# Designing a minibinder against a flavin reductase-like domain

The target is a flavin reductase like domain protein from Microbacteriaceae, and the sequence shown may be only one domain of it. Its chosen site poses a mixed chemical problem. Leucines, valines and prolines form greasy patches that want to be covered by something equally water-averse. Close by are aspartates, which carry negative charge, and stretches of exposed backbone that can pair with a strand. A binder has to satisfy all three at once.

Target sequence: MDAAHVRIDPAILYFGTPVALLSTVGVDGRVNLAPMSSLFLLGSTAVLGMGSRSQTAANLRDTGEVVINLPSADQVDAVDRLALTTGRDPVPADKAAVGYRHVADRFAHAGLTPHASETVAPPRALECPVALEGRVIEAHPLEEGGAATYEVRVTRVHVHRAVLGSGRTGSTPTAGAR

The starting point is a small designed protein with one helix and several strands. The effects on binding described here are computed from modeled structures, and no experiment has tested them.

Starting design: DETLLEALGGKVIFKVMDKGKPVLIEAKIEDKEVKILGYSRDGKTYPYDESDFKSINFEIIDEKNLNFLLDVEFKD

In the starting model, the binder's strand 1 does much of the work. I13 shares backbone hydrogen bonds with the target's V19, while K11 does the same with the target's A73 and forms a salt bridge with D74. L4 and L8 on the binder's helix cover the target's L70 and V130, and L24 on strand 2 lies against V76, V79 and D80 of a target helix. Each round below alters the current template, and a change replaces that template only if it is predicted to bind better.

1. What happens if A27, on the binder's strand 2, becomes a large, charged arginine? A27R is expected to be a weaker binder than the starting design, so the template stays as it is. The original alanine only grazes the target's A73. The arginine has no position the model can settle on, so its extra length and positive charge bring no dependable contact. The likely cost is placing a bulky, flexible side chain where a tiny one sufficed.

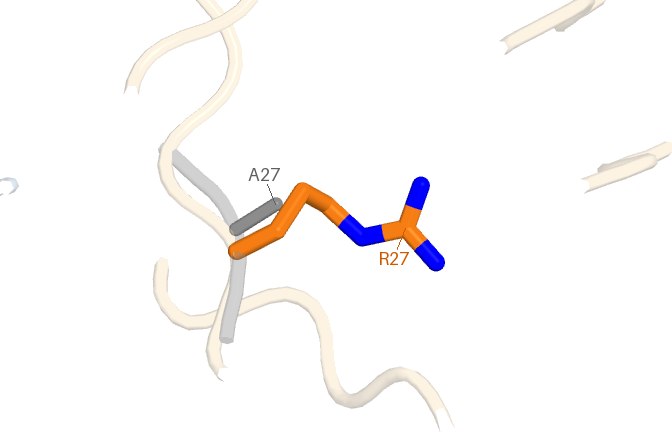
Close-up of A27R, with the old side chain in gray and the new one in orange; no target residue is close enough to be drawn, though later close-ups show them in blue. The close-ups each come from a single predicted structure, whose polar contacts are dashed; a bond that most other predictions lack is treated as absent in the text.

2. Can K15, on strand 1, give up its charge and become methionine? K15M is expected to bind about as well as the template, which is kept. The lysine makes only light contact with the target's Y14, V19 and S37. The methionine lies more firmly against V19, P35 and M36, a sensible match of greasy with greasy. That gain may be offset by the loss of a charged, water-friendly side chain, but the contacts alone don't settle it.

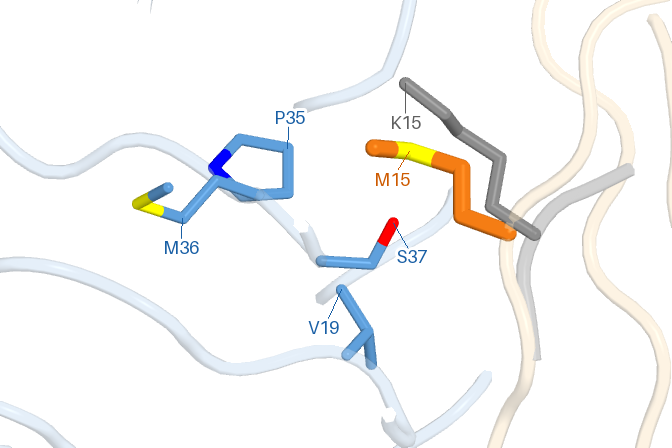
Close-up of K15M, with the target's V19, P35, M36 and S37.

3. Would more bulk help in two places at once, with L4 on the helix becoming tryptophan and A27 becoming isoleucine? L4W/A27I is predicted to be a weaker binder, and neither change is carried forward. L4 had been covering the target's L70 and V130, but the model can't place W4 with confidence, nor I27. Losing a well-seated leucine could account for the drop, yet the pair was tried together, so the blame can't be divided.

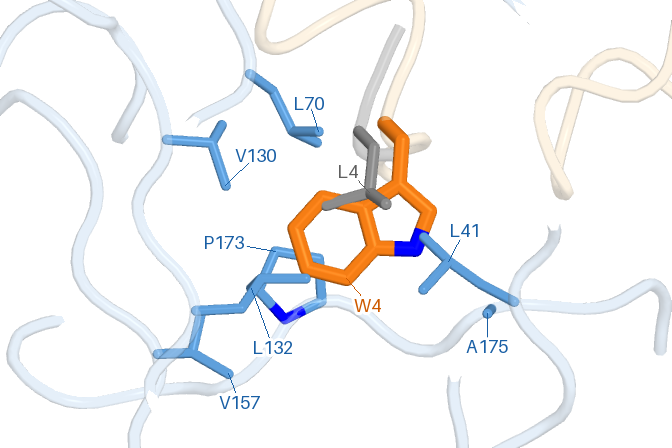
Close-up of L4W, with the target's L41, L70, V130, L132, V157, P173 and A175.

4. How much does L66, in a binder loop, contribute? One way to ask is to remove its side chain with L66G. The glycine version is expected to be roughly level with the template, which remains in place. L66 brushes the target's T17, P18 and L70 without a firm hold, and G66 makes no steady contact. Little was there to lose, and the neighbors I61 and N67 pick up contacts with the target's F40 and L41 that may help to compensate.

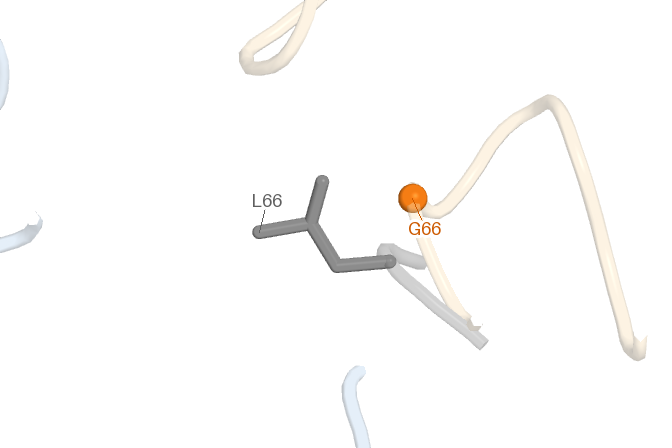
Close-up of L66G, with the old binder laid onto the new pose; no target residue is close enough to be drawn.

5. What if the helix gains a tryptophan through A7W while strand 1 swaps phenylalanine for tyrosine through F14Y? A7W/F14Y is expected to perform about the same as the template, so both changes are dropped. W7 reaches the target's V130, V157 and V159 as well as the V163 that A7 already touched. Y14 keeps F14's contacts with T17 and P18 and adds G16. Against that, L4 and L8 each lose a contact, which may cancel the gain. The two changes can't be separated here.

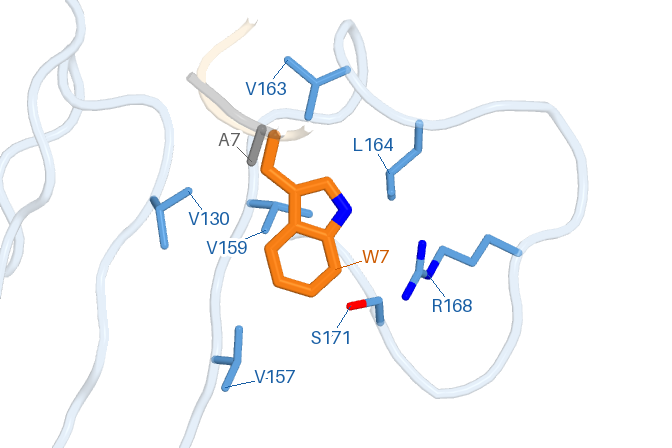
Close-up of A7W, with the target's V130, V157, V159, V163, L164, R168 and S171.

6. Does L69, on strand 6, need to be greasy, or will a polar glutamine do? L69Q is expected to be a stronger binder than the template and becomes the new one. Both side chains rest against the target's F15, so the direct contact barely differs. Elsewhere, K15 gains a contact with S37 and E2 loses one with V163. These small shifts don't really explain the improvement.

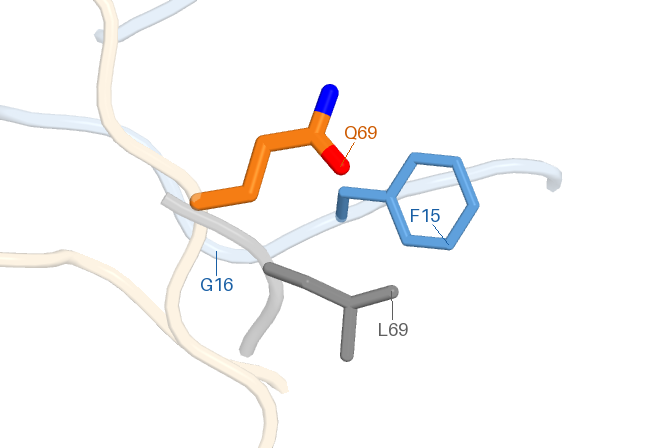
Close-up of L69Q, with the target's F15 and G16.

7. With Q69 in place, can P22 on strand 2 be exchanged for a negatively charged glutamate? P22E is predicted to bind about as well as the template, which is left unchanged. In this template neither P22 nor E22 holds a steady contact with the target, which fits the flat result. The one gain is at a distance, where the side chain of K15 now hydrogen-bonds to the target's S37.

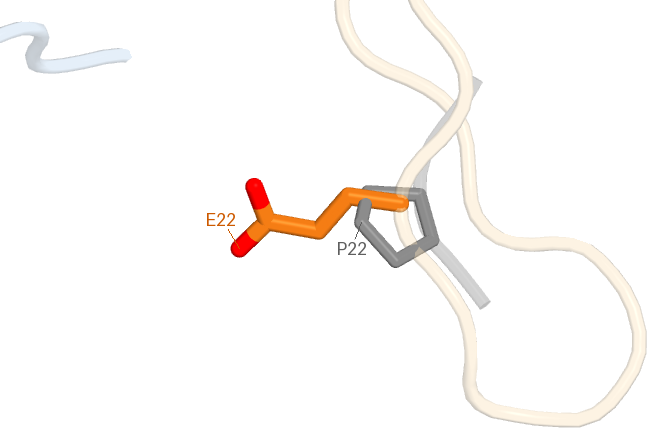
Close-up of P22E; no target residue is close enough to be drawn.

8. Could a bigger, aromatic side chain at M17, on strand 1, cover more of the target? M17F is expected to give no real change in binding, and M17 stays. The methionine lies against the target's Y14, and the phenylalanine keeps that contact while adding I12. Both are greasy side chains that suit this spot, so one extra contact may simply be too little to matter.

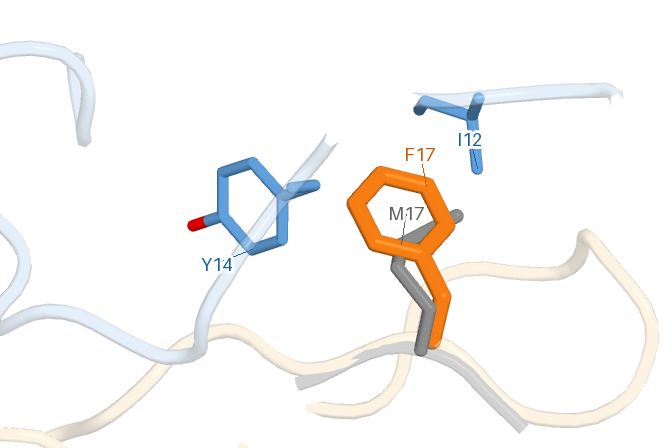
Close-up of M17F, with the target's I12 and Y14.

9. Removing the side chain at position 66 was tried earlier, so what does enlarging it do? L66F is expected to be a stronger binder and is carried forward. L66 only skimmed the target's P18 and L70, whereas F66 rests firmly against both. A larger, flatter greasy surface probably covers these two residues better. The backbone pairing between K11 and the target's A73 also reappears in this model.

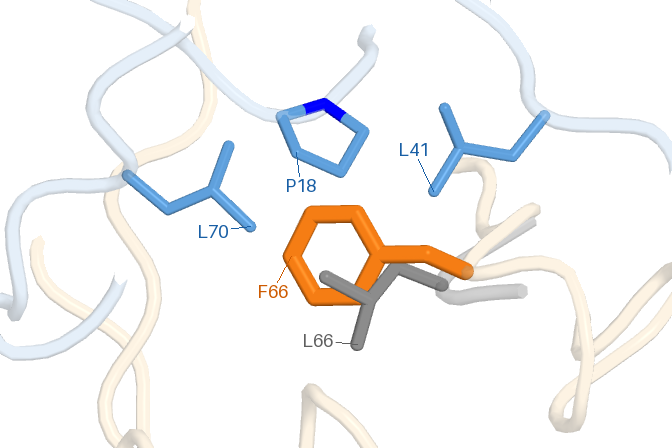
Close-up of L66F, with the target's P18, L41 and L70.

10. Next comes another pair, L8M on the helix and G20D in a loop. Do they help together? L8M/G20D is predicted to be a stronger binder than the template and replaces it. M8 keeps the contacts with the target's L70, P129 and V130 and trades S72 for P71, so it now touches only greasy neighbors. D20 does no more than graze A11. The flexible methionine may fit this pocket well, but the pair doesn't show which change matters.

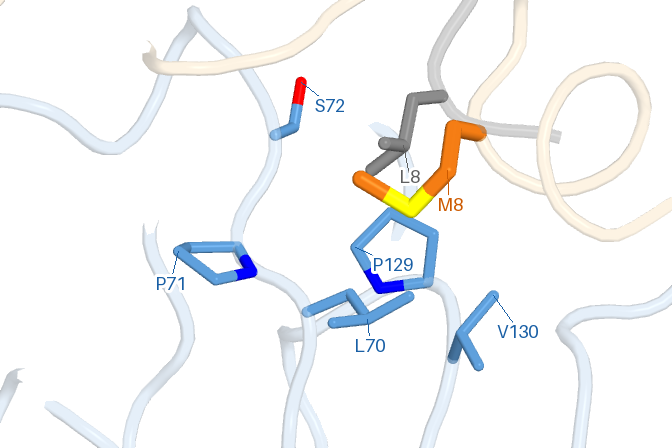
Close-up of L8M, with the target's L70, P71, S72, P129 and V130.

11. Is the phenylalanine at position 66 still worth having in this new setting? Reverting it with F66L tests that directly. The leucine version is expected to be a much weaker binder, so F66 stays. L66 returns to a faint touch on the target's P18 and L70. K11 loses its backbone pairing with A73, and N65 loses a hydrogen bond to the backbone of G43. The smaller side chain probably leaves the greasy surface poorly covered.

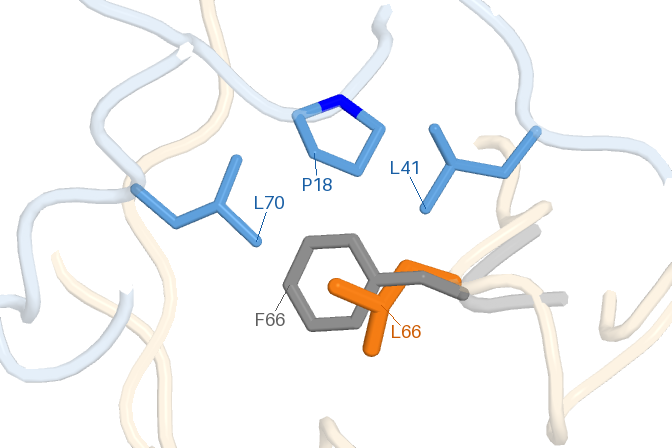
Close-up of F66L, with the target's P18, L41 and L70.

12. Can the binder's own L70, on strand 6, become tyrosine? L70Y is expected to bind far more weakly than the template and is rejected. In the template, the binder's L70 pairs backbone to backbone with the target's G16. Y70 touches G16 but no longer shows that bond, and K11 and K15 lose backbone bonds to A73 and Y14. The bulkier, more polar side chain seems to disturb how the strands meet.

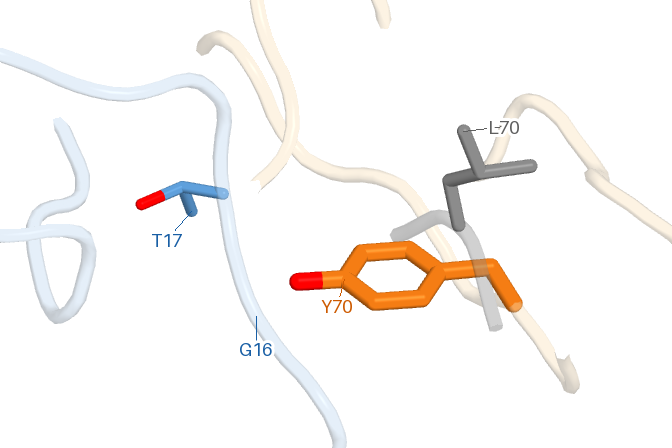
Close-up of L70Y, with the old binder laid onto the new pose and the target's G16 and T17.

13. Does position 8 need a greasy side chain, or just one of about this length? M8Q keeps a similar size but adds polarity, and it is expected to be a much weaker binder. The template holds. M8 sits among the target's L70, P71, P129 and V130, while Q8 has no position the model trusts. A polar amide probably pays too high a price for leaving water to enter such greasy surroundings.

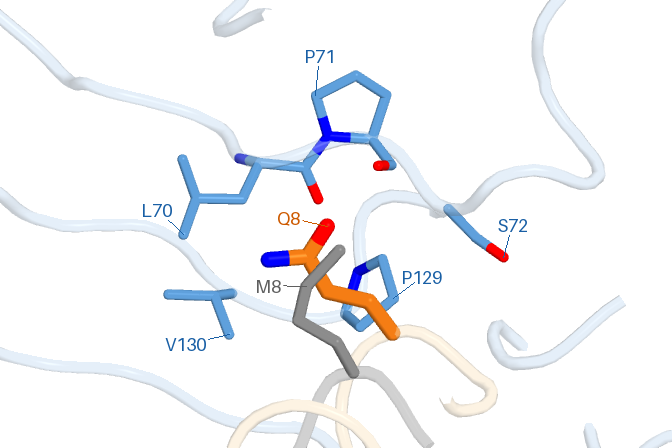
Close-up of M8Q, with the variant laid onto the earlier design's pose and the target's L70, P71, S72, P129 and V130.

14. What if position 8 goes back to leucine while K64, in a loop, turns from positive to negative? M8L/K64D is predicted to be a weaker binder, and the template survives. L8 still covers the target's L70, P129 and V130 but meets S72 instead of P71. Neither K64 nor D64 has a steady contact. Methionine's better match to the greasy pocket could be the reason, though the charge reversal at 64 can't be ruled out.

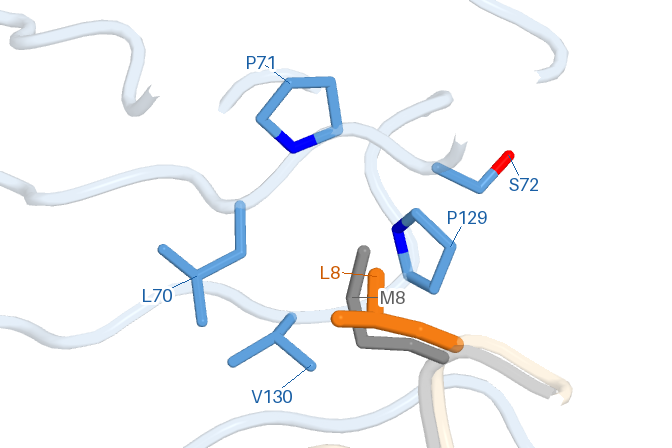
Close-up of M8L, with the target's L70, P71, S72, P129 and V130.

15. How does F14Y fare without a tryptophan beside it? On its own in the current template, F14Y is expected to be a weaker binder, so F14 is kept. Y14 still covers the target's T17 and P18 and even adds G16, so the contacts don't account for the loss. One possibility is that tyrosine's hydroxyl is costly to bury at this spot.

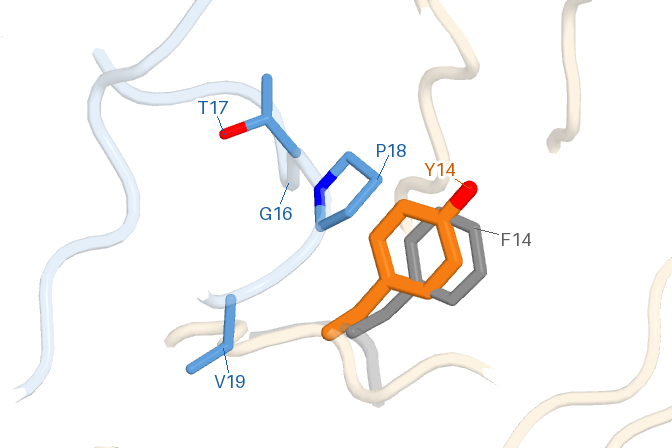
Close-up of F14Y, with the target's G16, T17, P18 and V19.

16. Finally, can L24 on strand 2 be replaced by a negatively charged aspartate? L24D is expected to be a far weaker binder and is not adopted. L24 lies against the target's V76 and V79, while D24 has no dependable position. A charged side chain suits those valines badly, and the target's own D80 nearby would probably repel it.

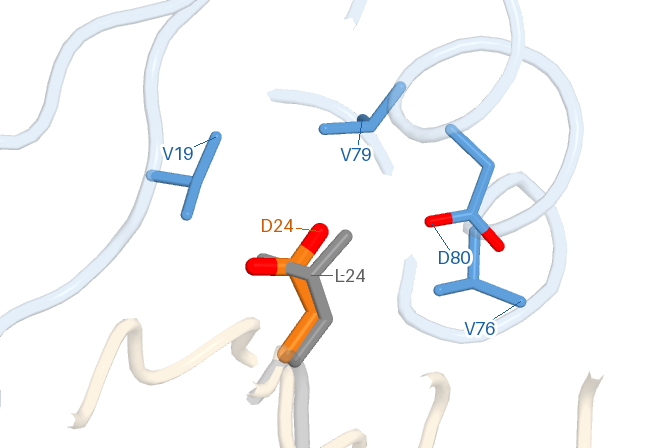
Close-up of L24D, with the variant laid onto the earlier design's pose and the target's V19, V76, V79 and D80.

The best design is therefore the template from round 10, which carries L8M, G20D, L66F and L69Q. It is expected to be a much stronger binder than the starting design.

Final design: DETLLEAMGGKVIFKVMDKDKPVLIEAKIEDKEVKILGYSRDGKTYPYDESDFKSINFEIIDEKNFNFQLDVEFKD

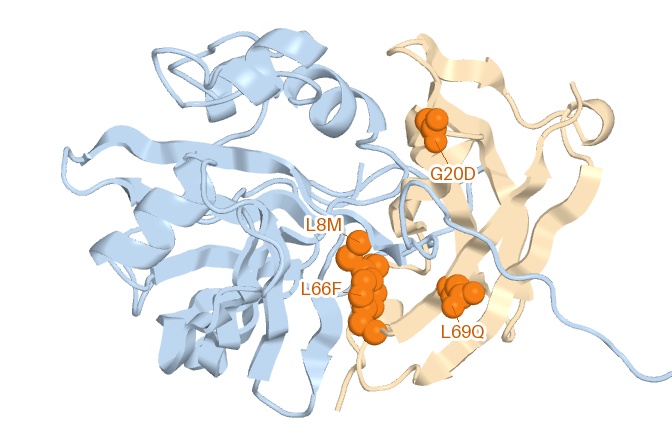
The whole final complex, with the target in pale blue, the binder in pale orange and the side chains that differ from the start as orange spheres.

What does this target want from a binder? The predictions favor greasy side chains at three positions above all. Position 8 should cover the target's L70, P71, P129 and V130; glutamine fails there, and methionine looks better than leucine, although leucine was only ever compared alongside another change. Position 66 favors phenylalanine against P18 and L70, with support from both directions of the swap. Position 24 needs a side chain like leucine against V76 and V79, and a negative charge should be avoided.

Strand 1 supplies the backbone pairing, along with K11's salt bridge to D74, which was never tested. On that strand, phenylalanine looks safer than tyrosine at position 14, while 15 and 17 tolerated the one swap each received. The binder's L70 is best left alone, since tyrosine there coincided with lost backbone bonds. Glutamine at 69 is favored for reasons the contacts don't reveal, and the value of D20 on its own is unknown. Arginine is best avoided at position 27, and position 22, which lacks steady contact, offers little to gain.